# Fitting a helical minibinder to a Deinococcus PadR regulator

A protein surface that mixes greasy and polar groups poses an awkward chemical problem. Covering hydrocarbon frees water and can pay for association, but covering a charge or a backbone carbonyl strips away water that must somehow be replaced. The site considered here, on a DNA-binding PadR family transcriptional regulator from Deinococcus, is such a mixture. Every structure and every effect on binding described below comes from computer modelling, and none is measured.

Target sequence: MNTPAMDPQQLKGHLDLLLLATLEDSPRYGGQIIADVQAATDGFFNLREGTLYPALHRLEKAGWISGEFQQLPRGGSPVKVYTLTPTGRTELREQREKYERFASAVRGVIGGSV

Starting binder, a 67-residue minibinder: SDARIARAIIRALKIIVRFDYREVSRRLDAGDDEDREELEEQRDQLMAHWARLDRKENEVEEEEEED

Backbone model:
């Protein structure tokens, strides 16, 4: 099995940005986040629950998202619905700026696109 | 809207792919011949993912402009 050749701290930061971005416009539960990523990528990128939920726990511990159990209209067991906190919105903005500056610097060296 | 969410997701994924591409390229430049074929395959896959994400981003941007 090939794993990305990245520092684990950098991998966590990438996943953080993805999850914060997914929650930017509206609250979502884990199943919705998985579906949003799948739809946005025409199915070629799929978040697995074993990767997703530890990351959500980390973001909640950091205070960037908050989770509240809610009963969905379709019935069934309550689900934890995640919402981006004000601190999380600031963090999302800062992470985007950090990555855009990095991407811009790399583009200057290797001619990448925005 | 769905278009803005999709764009945000795609842009985040492009950042991830670009970081991974740079690290694989660094290892190839460092001459790690024991893993060369594996690293080259990873680089090819990352380039393919970038191309798919780039195409999808353009499609989403066209949808936003129609609003």
């Amino acid at each position: 099995m090939n794993t990305p050749a990245m520092d684990p701290q950098q991998l966590k930061g990438h996943l953080d940005l993805l999850l914060l971005a997914t929650l930017e416009d509206s609250p979502r539960y884990g199943g919705q986040i998985i579906a949003d990523v799948q739809a946005a990528t025409d199915g070629f990128f799929n978040l697995r629950e074993g990767t997703l939920y530890p990351a959500l726990h980390r973001l909640e511990k950091a205070g960037w998202i908050s989770g509240e159990f809610q009963q969905l209209p379709r019935g069934g067991s309550p689900v934890k619905v995640y919402t981006l906190t004000p601190t999380g919105r600031t963090e999302l903005r800062e992470q985007r700026e950090k990555y855009e500056r990095f991407a811009s610097a790399v583009r200057g060296v290797i001619g990448g696109s925005v | 809207s769905d278009a803005r969410i999709a764009r945000a997701i795609i842009r985040a994924l492009k950042i991830i792919v670009r970081f991974d591409y740079r690290e694989v390229s660094r290892r190839l430049d460092a001459g790690d011949d024991e893993d060369r074929e594996e690293l080259e395959e990873q680089r090819d896959q990352l380039m393919a993912h970038w191309a798919r994400l780039d195409r999808k981003e353009n499609e989403v941007e066209e949808e936003e402009e129609e609003d």

The starting design has no dependable modelled position on the target. Each step mutates the current lead, initially this design, and is compared with it. All mutations are in the binder.

## Positions across the binder's two helices

Step 1 combines Ile9→Leu and Glu23→Gln in helix 1 with Glu38→Asp in helix 2, and predicted affinity falls. These are modest changes: a branch moves, a charge disappears and an acidic side chain shortens. Neither version docks convincingly, so the loss cannot be traced to a contact or to one mutation. The starting design remains the current lead.

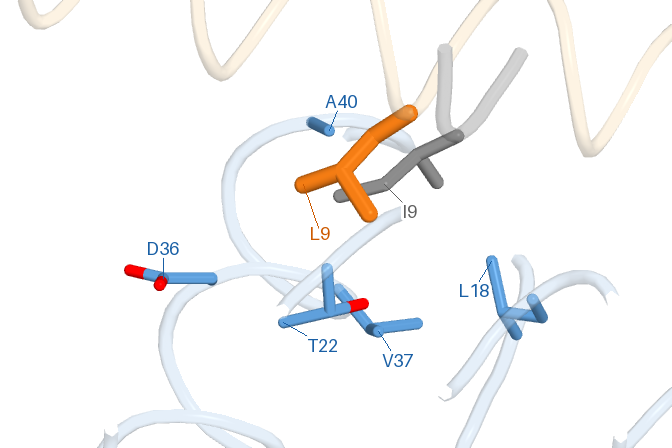
Ile9→Leu with target Leu18, Thr22, Asp36, Val37 and Ala40; in the close-ups, old side chains are gray, new ones orange and target residues blue. Here and below, any dashes link polar atoms that lie close in one sampled model; the text follows the consensus of the predictions, so the two can differ.

Step 2, Lys56→Glu in helix 2, is disfavored by the calculation. Reversing the charge replaces a hydrogen-bond donor with an acceptor and makes an already acidic stretch of the binder more acidic. The placement stays uncertain, leaving the cause open, and Lys56 is retained.

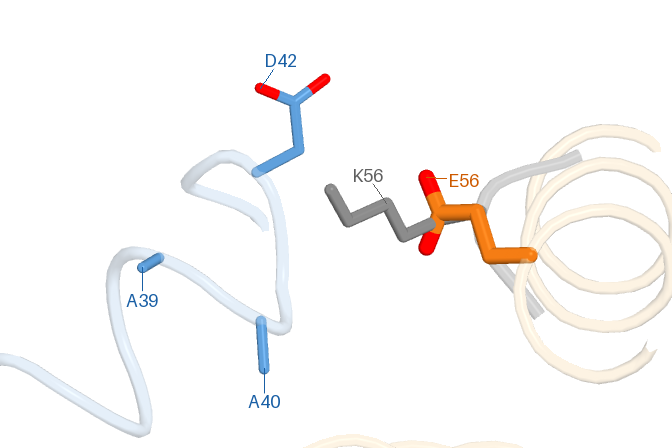
Lys56→Glu with target Ala39, Ala40 and Asp42.

In step 3, Ile16→Thr, predicted affinity drops. Threonine keeps the branched shape of this helix 1 residue but is smaller and carries a hydroxyl. The position may need a fully hydrophobic side chain, although there is no reliable pose against which to check that idea. The mutation is discarded.

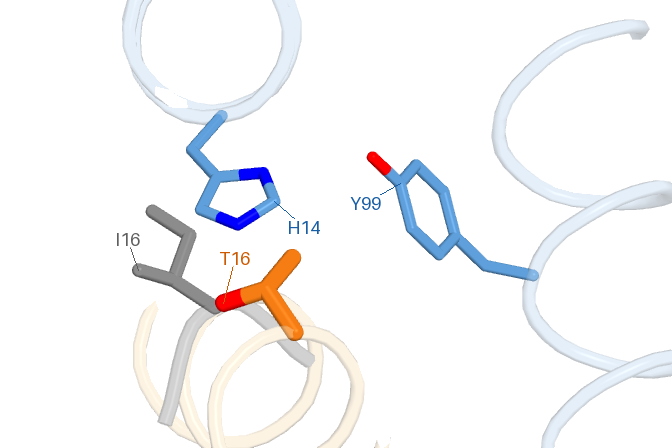
Ile16→Thr with target His14 and Tyr99.

Step 4 tries Lys56→Trp, which the calculation disfavors. A broad, rigid ring replaces a flexible, positively charged chain, and the binder still finds no well-defined seat. Added hydrophobic area is apparently not enough here, and the current lead is unchanged.

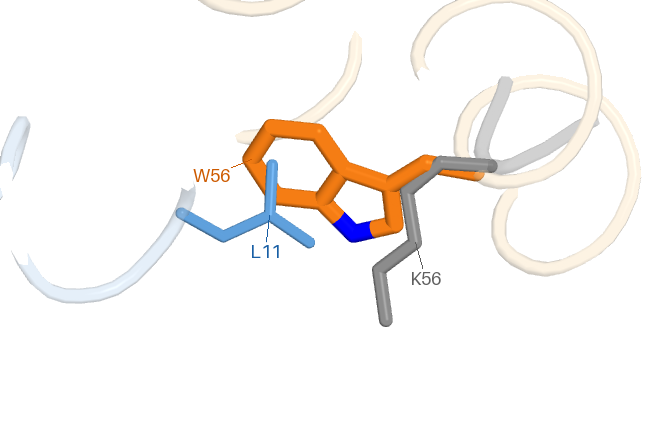
Lys56→Trp with target Leu11, the old binder overlaid on the new pose.

Step 5 brings Arg11→Ile, Lys14→Gln and Ile16→Val into helix 1, and predicted affinity falls. The set removes two positive charges and trims a carbon from position 16. This is the second losing design with a smaller residue there, but the accompanying mutations and the unresolved pose prevent a firm link. None of the three is kept.

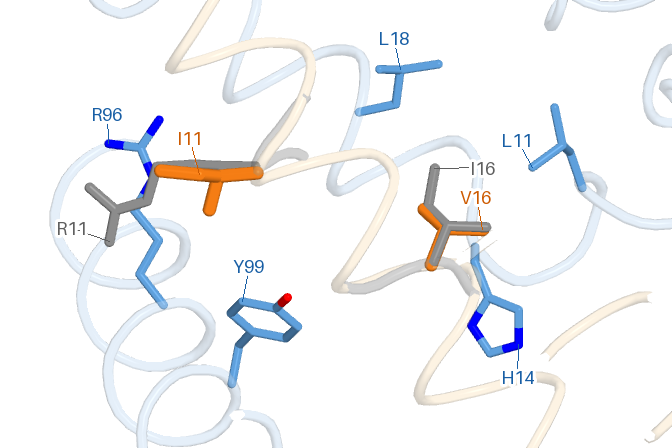
Ile16→Val and Arg11→Ile with target Leu11, His14, Leu18, Arg96 and Tyr99, the old binder overlaid on the new pose.

Step 6, Arg27→Lys, leaves predicted affinity about where it was. The swap preserves the positive charge late in helix 1, and the lysine makes no consistent contact with the target, which fits a neutral result. The current lead keeps its arginine.

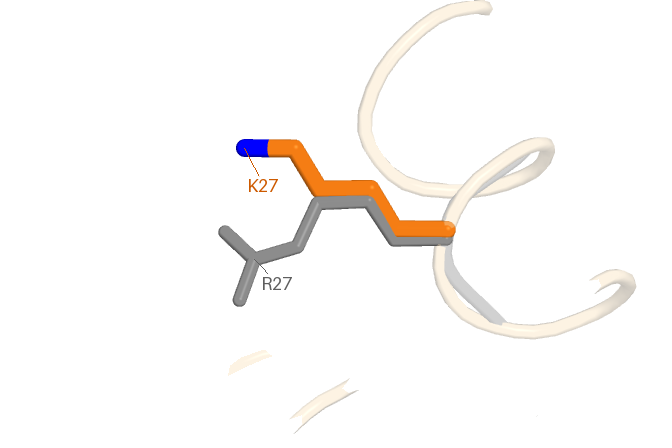
Arg27→Lys, with the old binder overlaid on the new pose and no target residue near enough to draw.

With Glu38→Val in step 7, the calculation shows no clear preference. Trading an acid for a small hydrophobic group in helix 2 is a considerable chemical change, yet the docking remains unsettled and offers no explanation for the indifference. Glu38 stays.

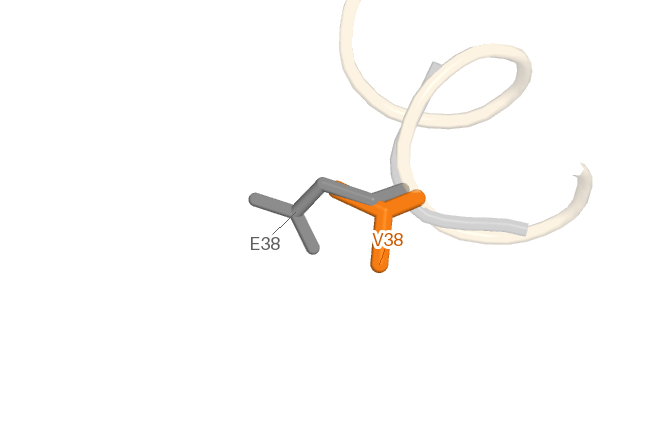
Glu38→Val, with the old binder overlaid on the new pose and no target residue within drawing range.

Step 8 joins Ile5→Val and Leu13→Gln in helix 1 to Glu38→Asp in helix 2, and the combination is disfavored by the calculation. The first two mutations reduce the hydrocarbon that helix 1 can offer, one by shrinking and the other by turning polar. That is a plausible cost, but no trustworthy pose supports it and no mutation is isolated. The set is dropped.

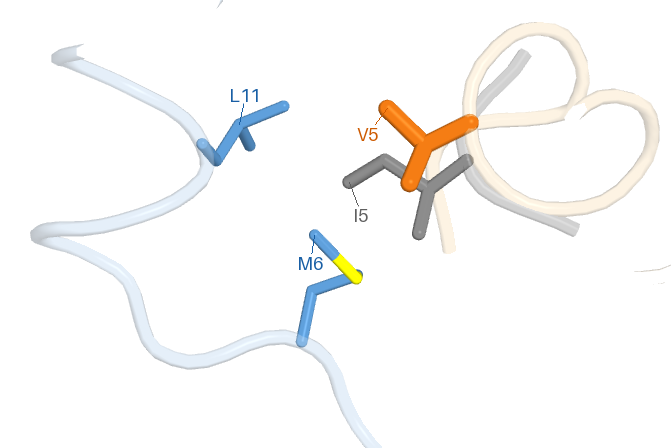
Ile5→Val with target Met6 and Leu11, the old binder overlaid on the new pose.

## Helix 2, from His49 to position 56

Step 9 introduces His49→Phe, Arg52→Asn and Lys56→Tyr, and predicted affinity declines. These residues lie on successive turns of helix 2, so together they make one face more aromatic and less positive. The binder's placement is again too uncertain to show which change matters. The starting design is still the current lead.

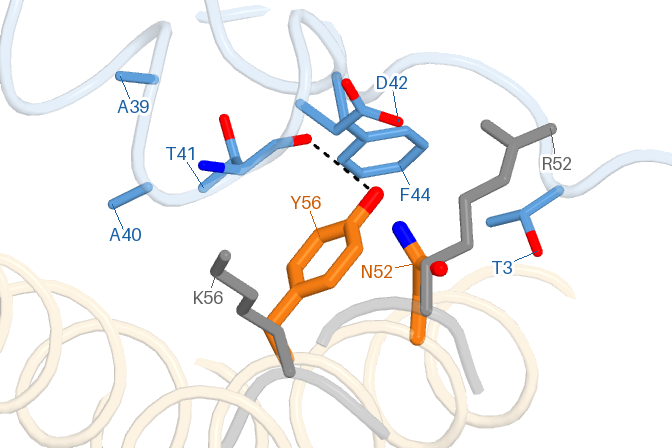
Lys56→Tyr and Arg52→Asn with target Thr3, Ala39, Ala40, Thr41, Asp42 and Phe44.

Step 10 makes Lys56→Arg, and predicted affinity rises. The model now gives a definite pose, in which Arg56 hydrogen-bonds to the backbone of target Ala39 and Ala40 and rests against Asp42. Those alanines lie near the end of a target helix, where backbone carbonyls often lack partners.

Arginine's flat guanidinium group can donate hydrogen bonds across a wider span than lysine's single amino group, which may explain why it succeeds at the same charge. Glutamate cannot donate in this way, and tryptophan and tyrosine lack the flexible reach and multiple donors. Arg56 enters the current lead.

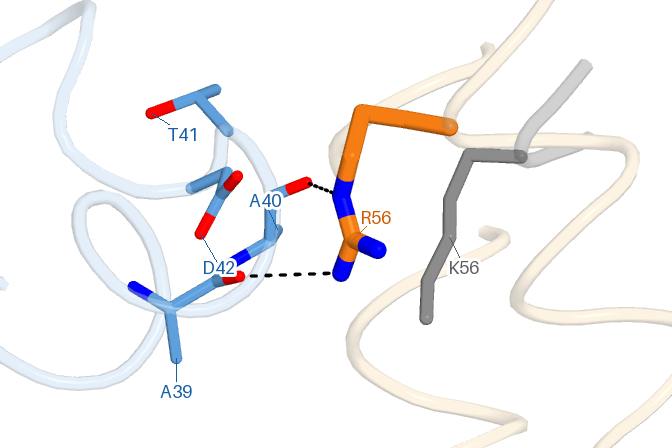
Lys56→Arg with target Ala39, Ala40, Thr41 and Asp42.

## The middle of helix 1

Step 11, Val17→Ala, has little effect on predicted affinity. The valine only grazes target Met6, and the shorter alanine has no lasting contact at all. So marginal a touch seems to contribute little in this design. The current lead keeps Val17.

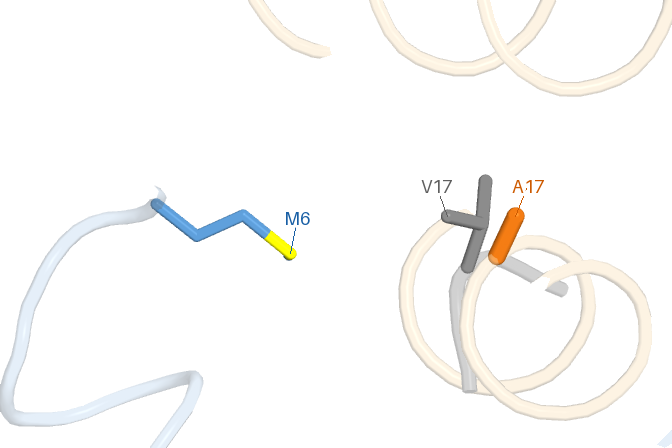
Val17→Ala with target Met6.

In step 12, Asp20→Leu, predicted affinity rises sharply. Asp20 forms a hydrogen bond with target His14, whereas the leucine packs against that histidine. Elsewhere, binder Val17 settles onto target Met6, while binder Arg22 loses contact with target Val106.

Giving up a hydrogen bond can be a good trade. A carboxylate is costly to take out of water, and one bond may not repay that cost, while leucine can cover the histidine ring with no such penalty. Leucine also suits a helix better than aspartate does. Either effect could contribute, and Leu20 is carried forward.

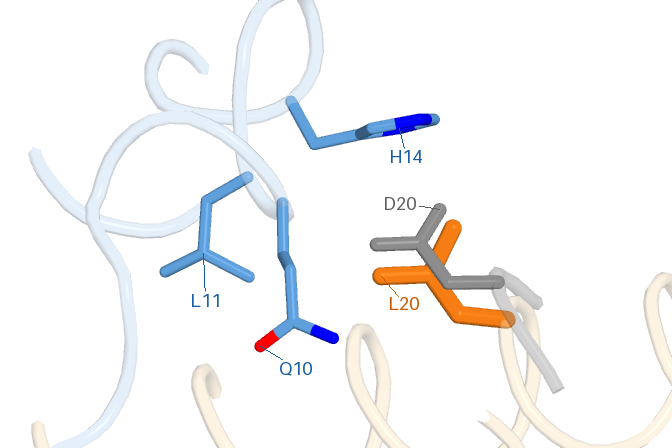
Asp20→Leu with target Gln10, Leu11 and His14.

## Along helix 1 and across to helix 2

Step 13, Ile5→Leu, is favored by the calculation. Near the start of helix 1, the isoleucine lies against target Asp36; the leucine keeps that contact and also reaches Thr22 and Arg28. The two side chains are isomers, so the gain probably comes from shape. Leucine branches farther from the backbone, which may let it spread over the carbon portions of these polar residues. Leu5 joins the current lead.

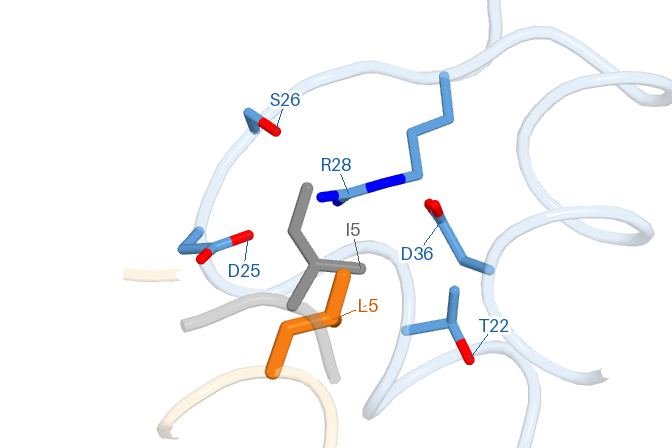
Ile5→Leu with target Thr22, Asp25, Ser26, Arg28 and Asp36.

Step 14 combines Arg18→Ala in helix 1 with Met47→Ala and His49→Phe in helix 2, and predicted affinity holds roughly steady. Position 18 touches target Ala103 either way. Met47 has no regular partner, and its replacement just brushes target Ile110. Phe49 keeps the histidine's packing on target Met6 and Phe44 and adds Phe45, but forfeits the hydrogen bond to Gln10.

Other binder residues shift too: Phe19 meets target Phe102, Tyr21 meets Val106 and Leu46 meets Met6, while Ile16 leaves Leu11 and Leu53 leaves Met6. The gains and losses may simply cancel, and the set is not adopted.

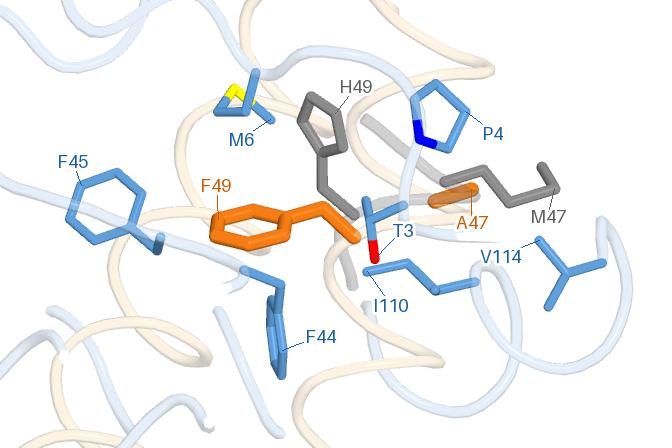
His49→Phe and Met47→Ala with target Thr3, Pro4, Met6, Phe44, Phe45, Ile110 and Val114.

For step 15, Ile15→Leu, the calculation is essentially neutral. Both isomers sit against target Leu17 and Tyr99. The leucine additionally touches Glu100, and binder Phe19 picks up target Phe102, without an evident benefit. The swap that helps at position 5 makes little difference here, perhaps because isoleucine already covers the useful hydrophobic surface. Ile15 remains.

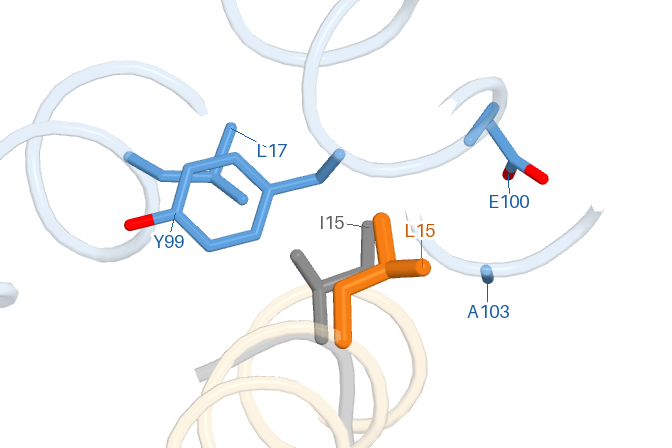
Ile15→Leu with target Leu17, Tyr99, Glu100 and Ala103.

## Position 22 and the target's C-terminal region

Step 16 tests Arg22→Trp, and predicted affinity is about the same. In the current lead, this helix 1 arginine lies against target Phe102 and Val106, and tryptophan takes the same partners. Binder Phe19 again gains Phe102. The arginine's long stem may already serve this patch about as well as an indole ring can, and the mutation is not taken up.

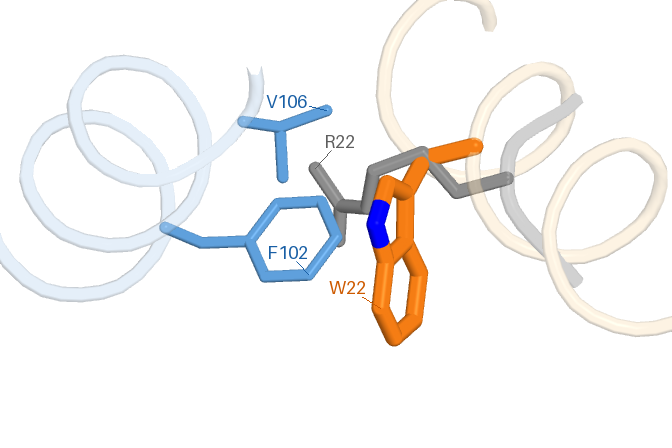
Arg22→Trp with target Phe102 and Val106.

Step 17 combines Arg22→Tyr with Gln42→Phe and Ala48→Asp in helix 2, and predicted affinity rises. Tyr22 keeps target Val106, leaves Phe102, and extends over Ala103, Arg107, Gly112 and Val114, hydrogen-bonding to the backbone of Val114. Binder Phe42 packs against target Gln10, where the glutamine had no stable partner. Asp48 gives up the alanine's faint touch on target Thr3.

Along helix 1, Arg4 gains target Asp25, Ile15 gains Glu100, Ile9 moves from Leu18 to Thr22, and Ala12 loses Leu17. In helix 2, Leu53 loses target Met6. Tyrosine's ring and hydroxyl may engage the target's tail in a way that arginine and tryptophan do not, but Phe42 or the wider readjustment could equally be responsible. All three mutations are kept.

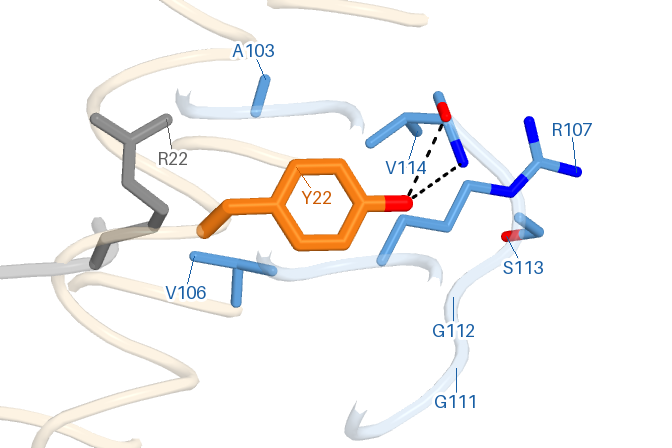
Arg22→Tyr with target Ala103, Val106, Arg107, Gly111, Gly112, Ser113 and Val114.

## The assembled interface

The design from step 17 is the best overall. It carries Ile5→Leu, Asp20→Leu, Arg22→Tyr, Gln42→Phe, Ala48→Asp and Lys56→Arg. Its predicted affinity is far above that of the starting design, and its interface is modelled with confidence.

Final binder: SDARLARAIIRALKIIVRFLYYEVSRRLDAGDDEDREELEEFRDQLMDHWARLDRRENEVEEEEEED

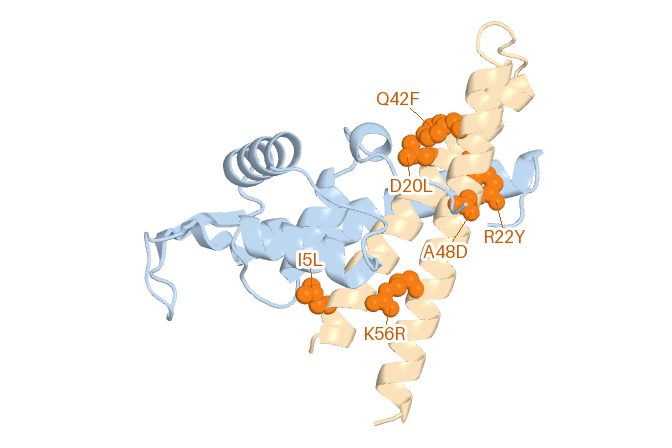
The whole final complex, with the target in pale blue, the binder in pale orange and the side chains that differ from the start as orange spheres.

## What this target wants from a binder

The predictions favor a hydrophobic face along helix 1. Leucine suits position 5, against target Thr22, Arg28 and Asp36, and position 20, against His14, where it gives the largest single predicted gain. Between them, binder Ile9 covers target Val37 and Ala40, Leu13 covers Leu18 and Phe45, Ile16 covers Leu11, His14 and Leu17, and Ile15 and Phe19 meet Tyr99. These contacts offer a possible explanation, in hindsight, for the losses in designs that shrink Ile16 or make Leu13 polar.

Polar groups appear most useful where they meet a specific partner. The calculation favors arginine at position 56, bonded to the backbone of target Ala39 and Ala40. In the final model, binder Arg4 forms a salt bridge with target Asp25, Gln45 and His49 hydrogen-bond to Gln10, and Arg52 bonds to the backbone of Thr3, though none of these is tested alone. Tyr22 at the target's tail and Phe42 on Gln10 are supported only as a set with Asp48.

The predictions argue against aspartate at position 20, threonine at 16, and glutamate or tryptophan at 56, the last three judged only while the pose is uncertain. They also give no reason to add bulk or contacts for their own sake, as Trp22 and Leu15 show. What they favor is well-fitted hydrocarbon along helix 1, with hydrogen-bond donors placed where the target exposes its backbone.